# Nanobody recognition of a Streptosporangiales N-acetyltransferase

The target was an N-acetyltransferase from Streptosporangiales.

Target sequence: MELSVVDVPERSRYEVSADGTVIGFSAYHLIAEGVLALPHVEVESSFEGKGVASELMRRSLDQVRERGLKVVPICPFAQAFLERNPDYADLVHAG

Starting nanobody, numbered sequentially along the chain: ELQLVESGGGLVQAGGSLTVSCAASGDTSGIYGMGWSRQAPGKERELVAEIYKNGVIIYADTVKGRFTISRDNAKNTLYLQMNSLKPEDTAMYYCAALALDPDGTFEYHWGQGTQVTVSG

Backbone model:
Amino acid sequence: MELSVVDVPERSRYEVSADGTVIGFSAYHLIAEGVLALPHVEVESSFEGKGVASELMRRSLDQVRERGLKVVPICPFAQAFLERNPDYADLVHAG
Amino acid sequence: ELQLVESGGGLVQAGGSLTVSCAASGDTSGIYGMGWSRQAPGKERELVAEIYKNGVIIYADTVKGRFTISRDNAKNTLYLQMNSLKPEDTAMYYCAALALDPDGTFEYHWGQGTQVTVSG
């Protein structure tokens, strides 16, 4: 299964696709210049337990870093991910 | 359909306090968070505070320590307690609901606003 993660600004979310089909997303919204809140992560139930949400978060945060943005993790998954992955801790706004 | 109605705005002297409230009615099933934004004449709308259904709260730096957001889930009512008000807090205050649409898109739904004017 080959995953891709793309920013979809018109829906304010990063989407993860498997073989061309969207199977999950990480929502965001701008709360200040350069700062995105991350309120919700969702993956289709048939794809749960396969590391999809972690890959979605990793790749979306890579793009956040590339664009010079910071995040505020709201949803429990995003909070847990950032706690477990110190390589991304520098992206958390106001610490 | 979701409806947001603000109330409680008015004129207050600098250093004073005011509470604004926002009643949500209609289709409230998709609300993930509620918040307040404000817009002063000639300025862009800015986030003031937002509270999510899991209890996380965000405040703008300009209001931290002075404003308190809270929500009464039984009444679907959002409150903003504003203390130590300053003339620069003068603005139209808009209630916003962050809703998750069935297609997975988050969108803000806005009320009509309530005017807060701080004199002195």

All structures described here were computed models of target and binder, and all outcomes were predictions drawn from them rather than measurements.

## CDR2 and CDR3 against the target's strands

The first variant made two changes in the binder's CDR3 loop, G104D and F106Y. The backbone of G104 had hydrogen-bonded to target R13, while F106 had rested against target A27 and H40. The calculation strongly disfavored the pair and could not place the binder reliably. The added charge or hydroxyl may have been costly to bury, but their effects could not be separated.

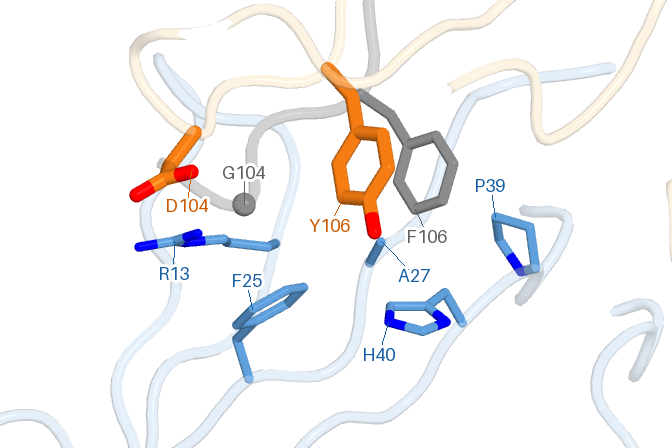
F106Y and G104D overlaid on the earlier pose near target R13, A27 and H40, with old side chains gray, new ones orange and target residues blue. Dashes in these pictures mark polar contacts in a single prediction; the discussion ignores those that don't recur across predictions.

I58T in CDR2 was combined with L100V in CDR3. I58 had leaned on target I31, whereas L100 had no steady partner. This variant came out far behind the starting design in the prediction, with no dependable binding geometry. Threonine, smaller and more polar than isoleucine, plausibly made a poorer partner for the hydrophobic I31.

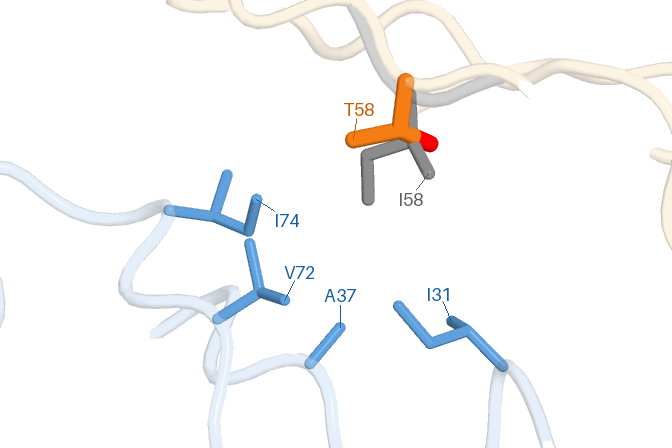
I58T overlaid on the earlier pose, beside target I31, V72 and I74.

L100H came with T105S, which removed a methyl group from a threonine lying against target R11. The modelled interface deteriorated sharply, leaving the binder's position uncertain. That methyl may have helped cover the arginine's hydrocarbon stem, although the polar histidine could equally have been responsible.

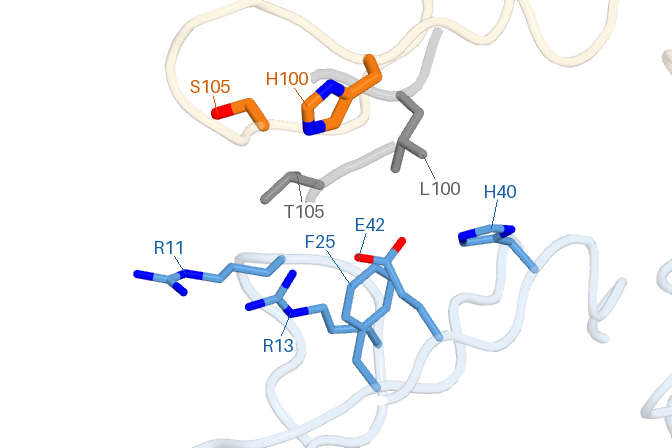
T105S and L100H on the earlier pose, near target R11, F25 and H40.

D103I replaced an aspartate that had no regular target contact, and F106G removed the ring beside target A27 and H40. The pair was heavily disfavored by the calculation, and no trustworthy complex emerged. Glycine probably left a gap and made the loop floppier, though its effect was not isolated.

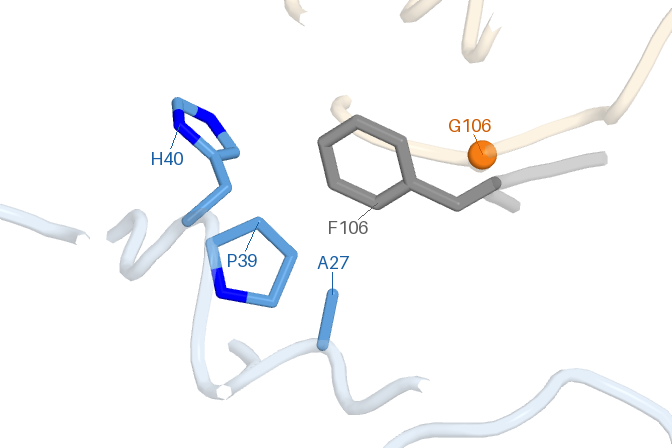
F106G beside target A27, P39 and H40.

The next variant joined L100S, at a position without a steady partner, to T105M, at the contact with target R11. It fell far behind in the prediction and had no settled orientation. Serine gave up hydrophobic surface, and methionine replaced a compact branch with a long, flexible chain; either might have unsettled CDR3.

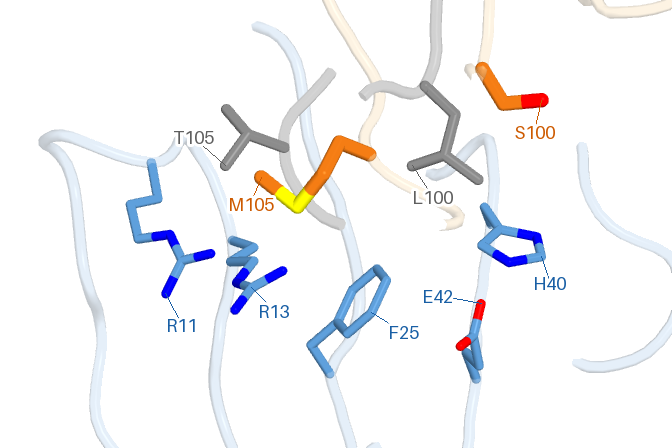
T105M and L100S near target R11, F25 and H40.

Y52H and G104Y altered both loops. Y52 had hydrogen-bonded to target H29 and lain against both H29 and I74, while the G104 backbone had bonded to target R13. The modelled interface deteriorated greatly, and its contacts could no longer be assigned. The shorter histidine may have failed to span the two target residues, with the bulk added at 104 a possible further cost.

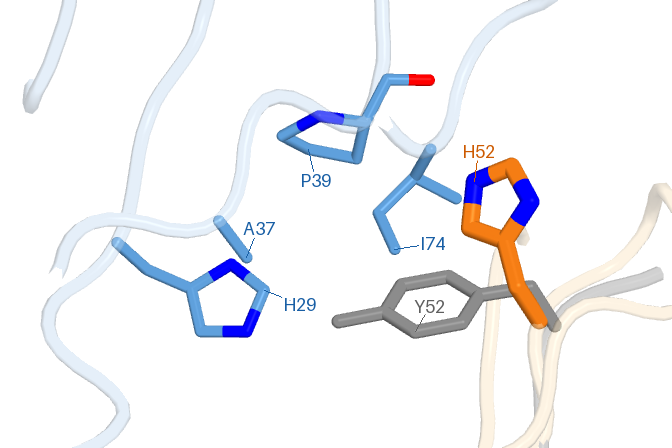
Y52H overlaid on the earlier pose, near target H29, P39 and I74.

Within CDR2, Y52L replaced the same tyrosine, and I58Y enlarged the neighbor of target I31. The calculation strongly disfavored this variant and gave it no reliable placement, so the starting design remained the running best. Removing a ring at one site and adding one at the other may have spoiled the fit to a largely hydrophobic surface.

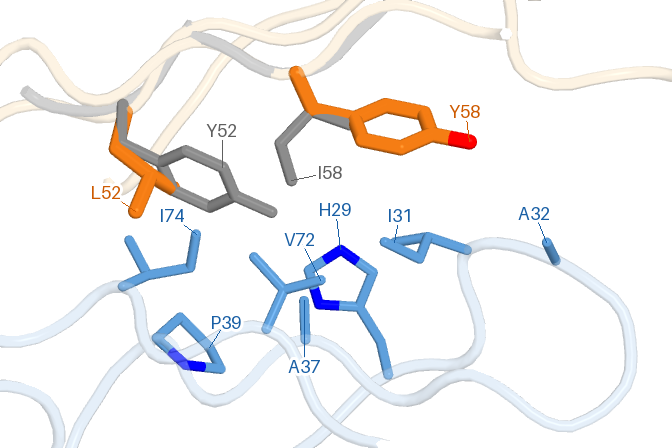
Y52L and I58Y on the earlier pose, with target H29, I31 and I74.

## Around target H29, R11 and R13

F106L and Y108Q replaced two aromatic residues of CDR3. F106 had touched target A27 and H40, and Y108 had rested on target H29 and hydrogen-bonded to it. The variant came out ahead in the prediction and became the running best. Both L106 and Q108 lay against H29; binder Y52 lost its contacts with that histidine, while binder D103 gained a salt bridge to target R11. The smaller side chains perhaps let the loop settle differently, but neither change could be credited alone.

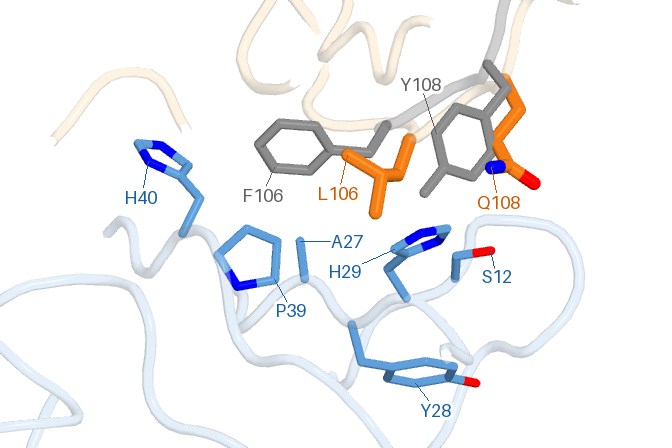
F106L and Y108Q around target A27, H29 and H40.

On this new background, I58M altered the contact with target I31, and L98H replaced a CDR3 leucine now lying against target H29. The modelled interface deteriorated severely, with no credible arrangement of the two proteins. Branched aliphatic groups may have fitted these sites better than a flexible methionine or a polar ring.

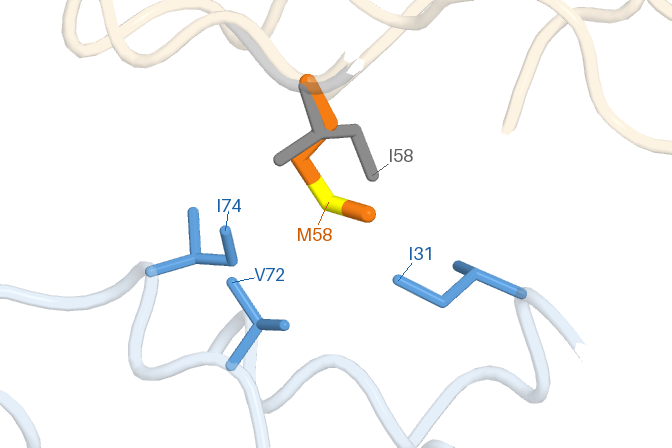
I58M overlaid on the earlier pose, beside target I31, V72 and I74.

D103R and G104Y came next. Besides its salt bridge, D103 had made backbone hydrogen bonds to target R11 and R13; G104 had only grazed those residues and target F25. The calculation disfavored the pair. Y104 made a backbone hydrogen bond to R13, but R103 merely brushed that residue, and binder T105 lost a hydrogen bond to R11. A positive charge beside two target arginines was a likely liability.

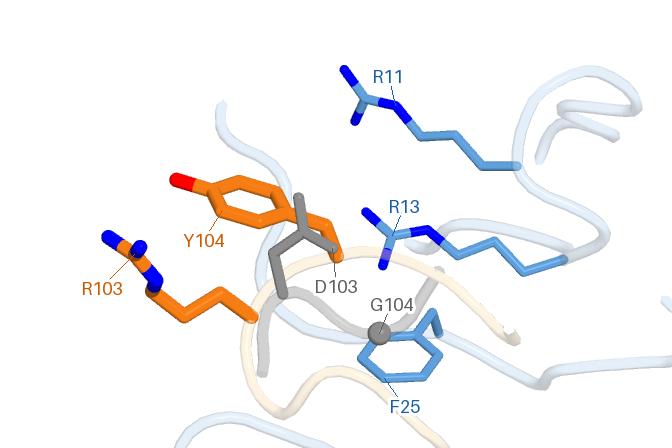
D103R and G104Y with target R11, R13 and F25.

G104D put an acid in place of the lightly engaged glycine, while Q108Y restored tyrosine at the contact with target H29. The variant finished far behind the running best in the prediction and could not be positioned with confidence. Both variants containing D104 fared this way, casting suspicion on the aspartate, although it was never tested alone.

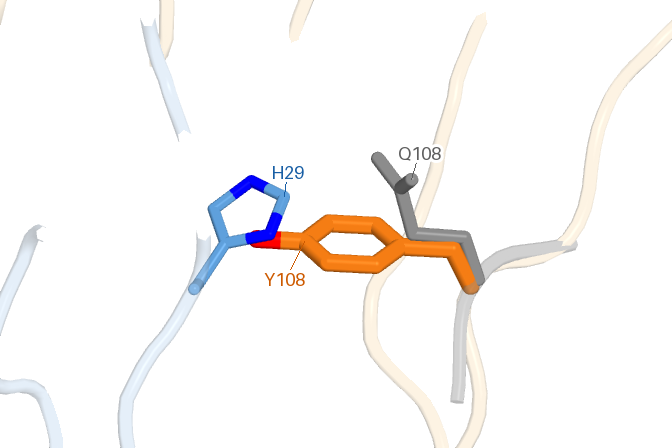
Q108Y on the earlier pose, next to target H29.

D103R was then paired with G104I, again replacing the salt-bridging aspartate and the adjacent glycine. The modelled interface deteriorated. Each new residue made only glancing contact with target R11, and the hydrogen bond from binder T105 to R11 again disappeared. The repeated result was consistent with charge repulsion at position 103.

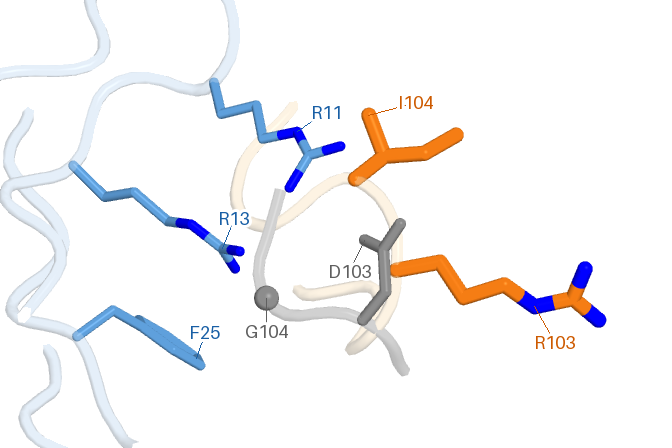
D103R and G104I near target R11, R13 and F25.

## The surfaces at target I74 and H40

N54T changed a CDR2 asparagine that had hydrogen-bonded to the backbone of target I74, and L98N changed the leucine against target H29. This combination was disfavored by the calculation. T54 touched I74 without the hydrogen bond, and N98 stayed against H29. Binder Y32 gained contacts with H29, including a hydrogen bond, as binder Q108 lost its hold there, and binder L106 reached target S12. The gains apparently did not offset the missing backbone bond or the lost hydrophobic surface at 98.

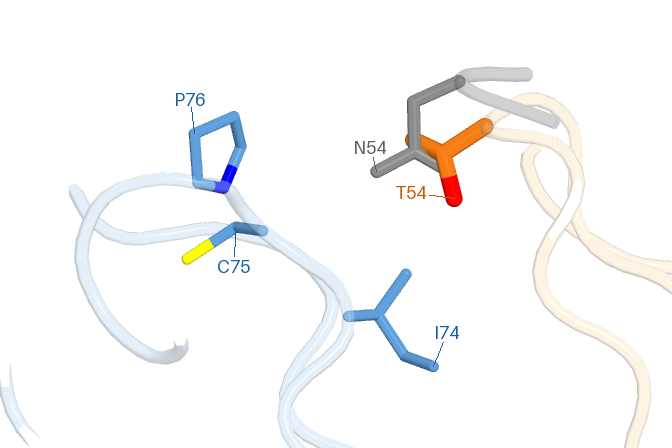
N54T beside target I74, C75 and P76.

A99V and L100M altered neighbors in CDR3. A99 had no steady target contact, while L100 by now rested on target H40. The modelled interface improved, and both changes passed into the running best. M100 touched target F25 as well as H40, suggesting that its longer, pliable chain could bridge the two rings. V99 still had no regular partner, so any contribution from it was probably indirect.

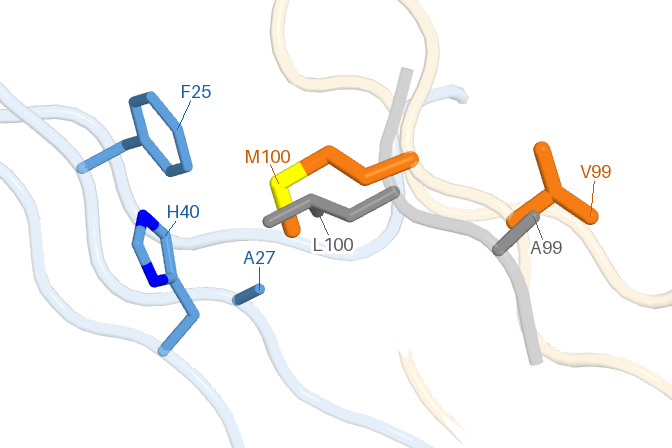
L100M and A99V with target F25, A27 and H40.

## CDR3 and CDR1, from target R11 to H40

T105D placed an acid at the contact with target R11. It came with L106I, at a leucine that lightly touched several target residues, including A27, H29 and P39. The variant came out behind in the prediction, even though D105 formed a salt bridge to R11. I106 remained loosely engaged, while binder Y32 and Y52 shifted to H29 from target H40 and P39, respectively. The charge pair may not have repaid the cost of stripping water from it, or isoleucine's different branching may have displaced the loop.

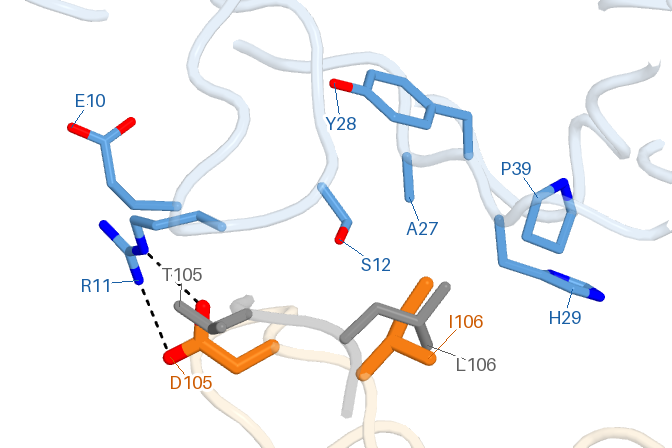
L106I and T105D near target R11, A27, H29 and P39.

D103E and G104K replaced two residues that each had a backbone hydrogen bond to target R13. The prediction put this variant about level with the running best, and it was not carried forward. E103 made its backbone bond to target R11 instead. K104 kept the R13 bond, lay against target F25 and formed a salt bridge with target E42. Glycine thus appeared dispensable here, yet the extra contacts brought no net advantage.

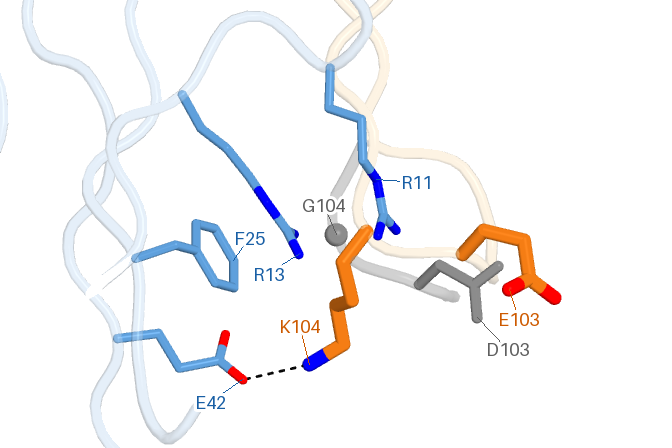
G104K and D103E with target R11, R13, F25 and E42.

L98Y and Q108N both faced target H29, which L98 had rested on and Q108 had only skimmed. The calculation heavily disfavored them and yielded no dependable complex. Tyrosine may have crowded the histidine, although a cost from shortening residue 108 could not be excluded.

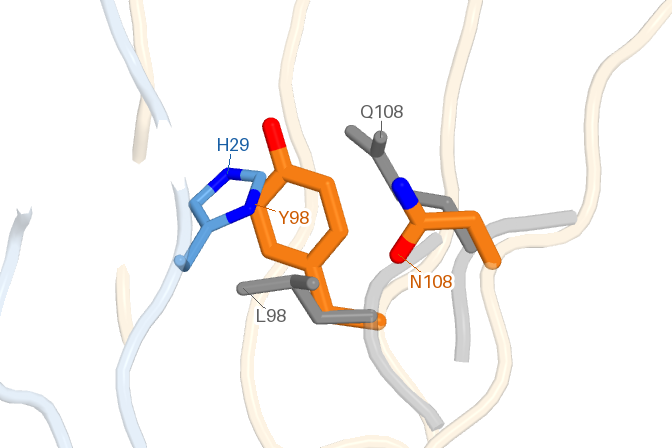
L98Y and Q108N overlaid on the earlier pose, beside target H29.

Y32Q removed a CDR1 ring that had touched target P39 and H40 and hydrogen-bonded to the latter. Alongside it, T105V exchanged a hydroxyl for a methyl next to target R11. The pair was favored by the calculation and became the running best. V105 kept the R11 contact, while Q32 had no steady partner. Valine may have suited the arginine's hydrocarbon stem, but the changes were not separated, and the contacts did not explain why losing the tyrosine was tolerated.

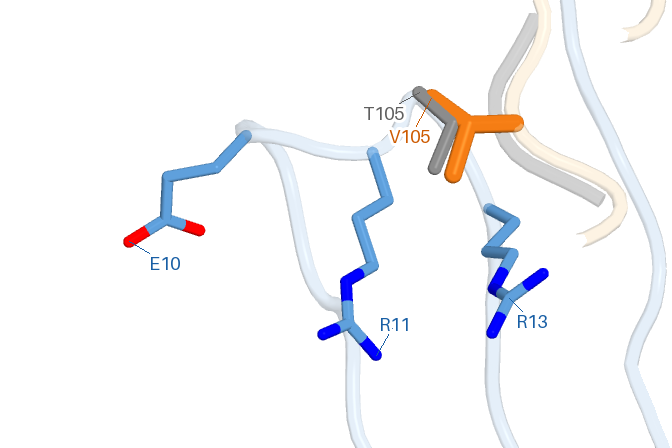
T105V beside target E10, R11 and R13.

D103S and V105P changed, respectively, a residue with a backbone bond to target R13 and the valine against target R11. The modelled interface deteriorated. P105 still touched R11 and binder Q108 settled against target H29, but S103 had no steady contact, and binder G104 also lost its backbone bond to R13. Proline's rigidity or the loss of the acid may have reshaped this stretch of the loop.

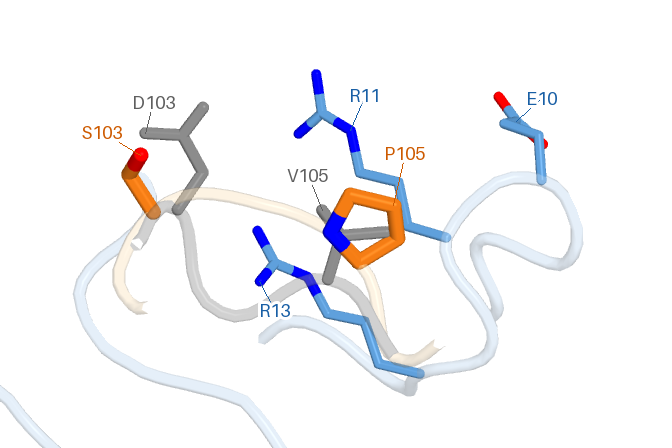
V105P and D103S near target E10, R11 and R13.

## The interface as a whole

The best design overall carried Y32Q, A99V, L100M, T105V, F106L and Y108Q. It came out far ahead of the starting design in the prediction, with a confidently modelled interface.

Final sequence: ELQLVESGGGLVQAGGSLTVSCAASGDTSGIQGMGWSRQAPGKERELVAEIYKNGVIIYADTVKGRFTISRDNAKNTLYLQMNSLKPEDTAMYYCAALVMDPDGVLEQHWGQGTQVTVSG

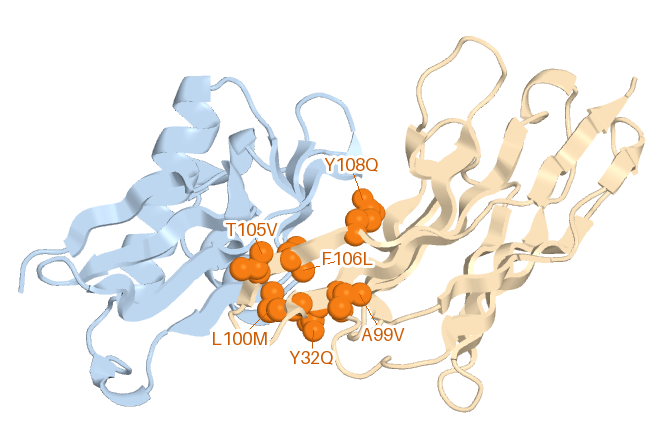
The final complex, with the target pale blue, the binder pale orange and side chains that differ from the start as orange spheres.

The predictions favored a binder that covered target I31 with L47 and I58, target I74 with Y52 and V56, and target P39 with the same Y52 ring. Hydrogen bonds from binder E50 to target H29 and from binder N54 to the I74 backbone accompanied this hydrophobic patch.

In CDR3 they favored moderately sized nonpolar side chains: leucine at 98 against target H29, methionine at 100 against H40, valine at 105 against R11 and leucine at 106 against A27. Binder positions 103 and 104 held target R13 through backbone hydrogen bonds, with an acid preferred at 103 and glycine sufficient at 104. Glutamine served at 32 and 108 without steady contact.

Because every variant carried two changes, the warnings remained tentative. The calculation disfavored designs that replaced binder Y52, N54, I58 or L98, or that put a polar residue at 100, arginine at 103, aspartate at 104 or 105, proline at 105 or glycine at 106. Overall, it favored well-fitted nonpolar contacts and intact backbone hydrogen bonds, and an added salt bridge was no guarantee of better predicted binding.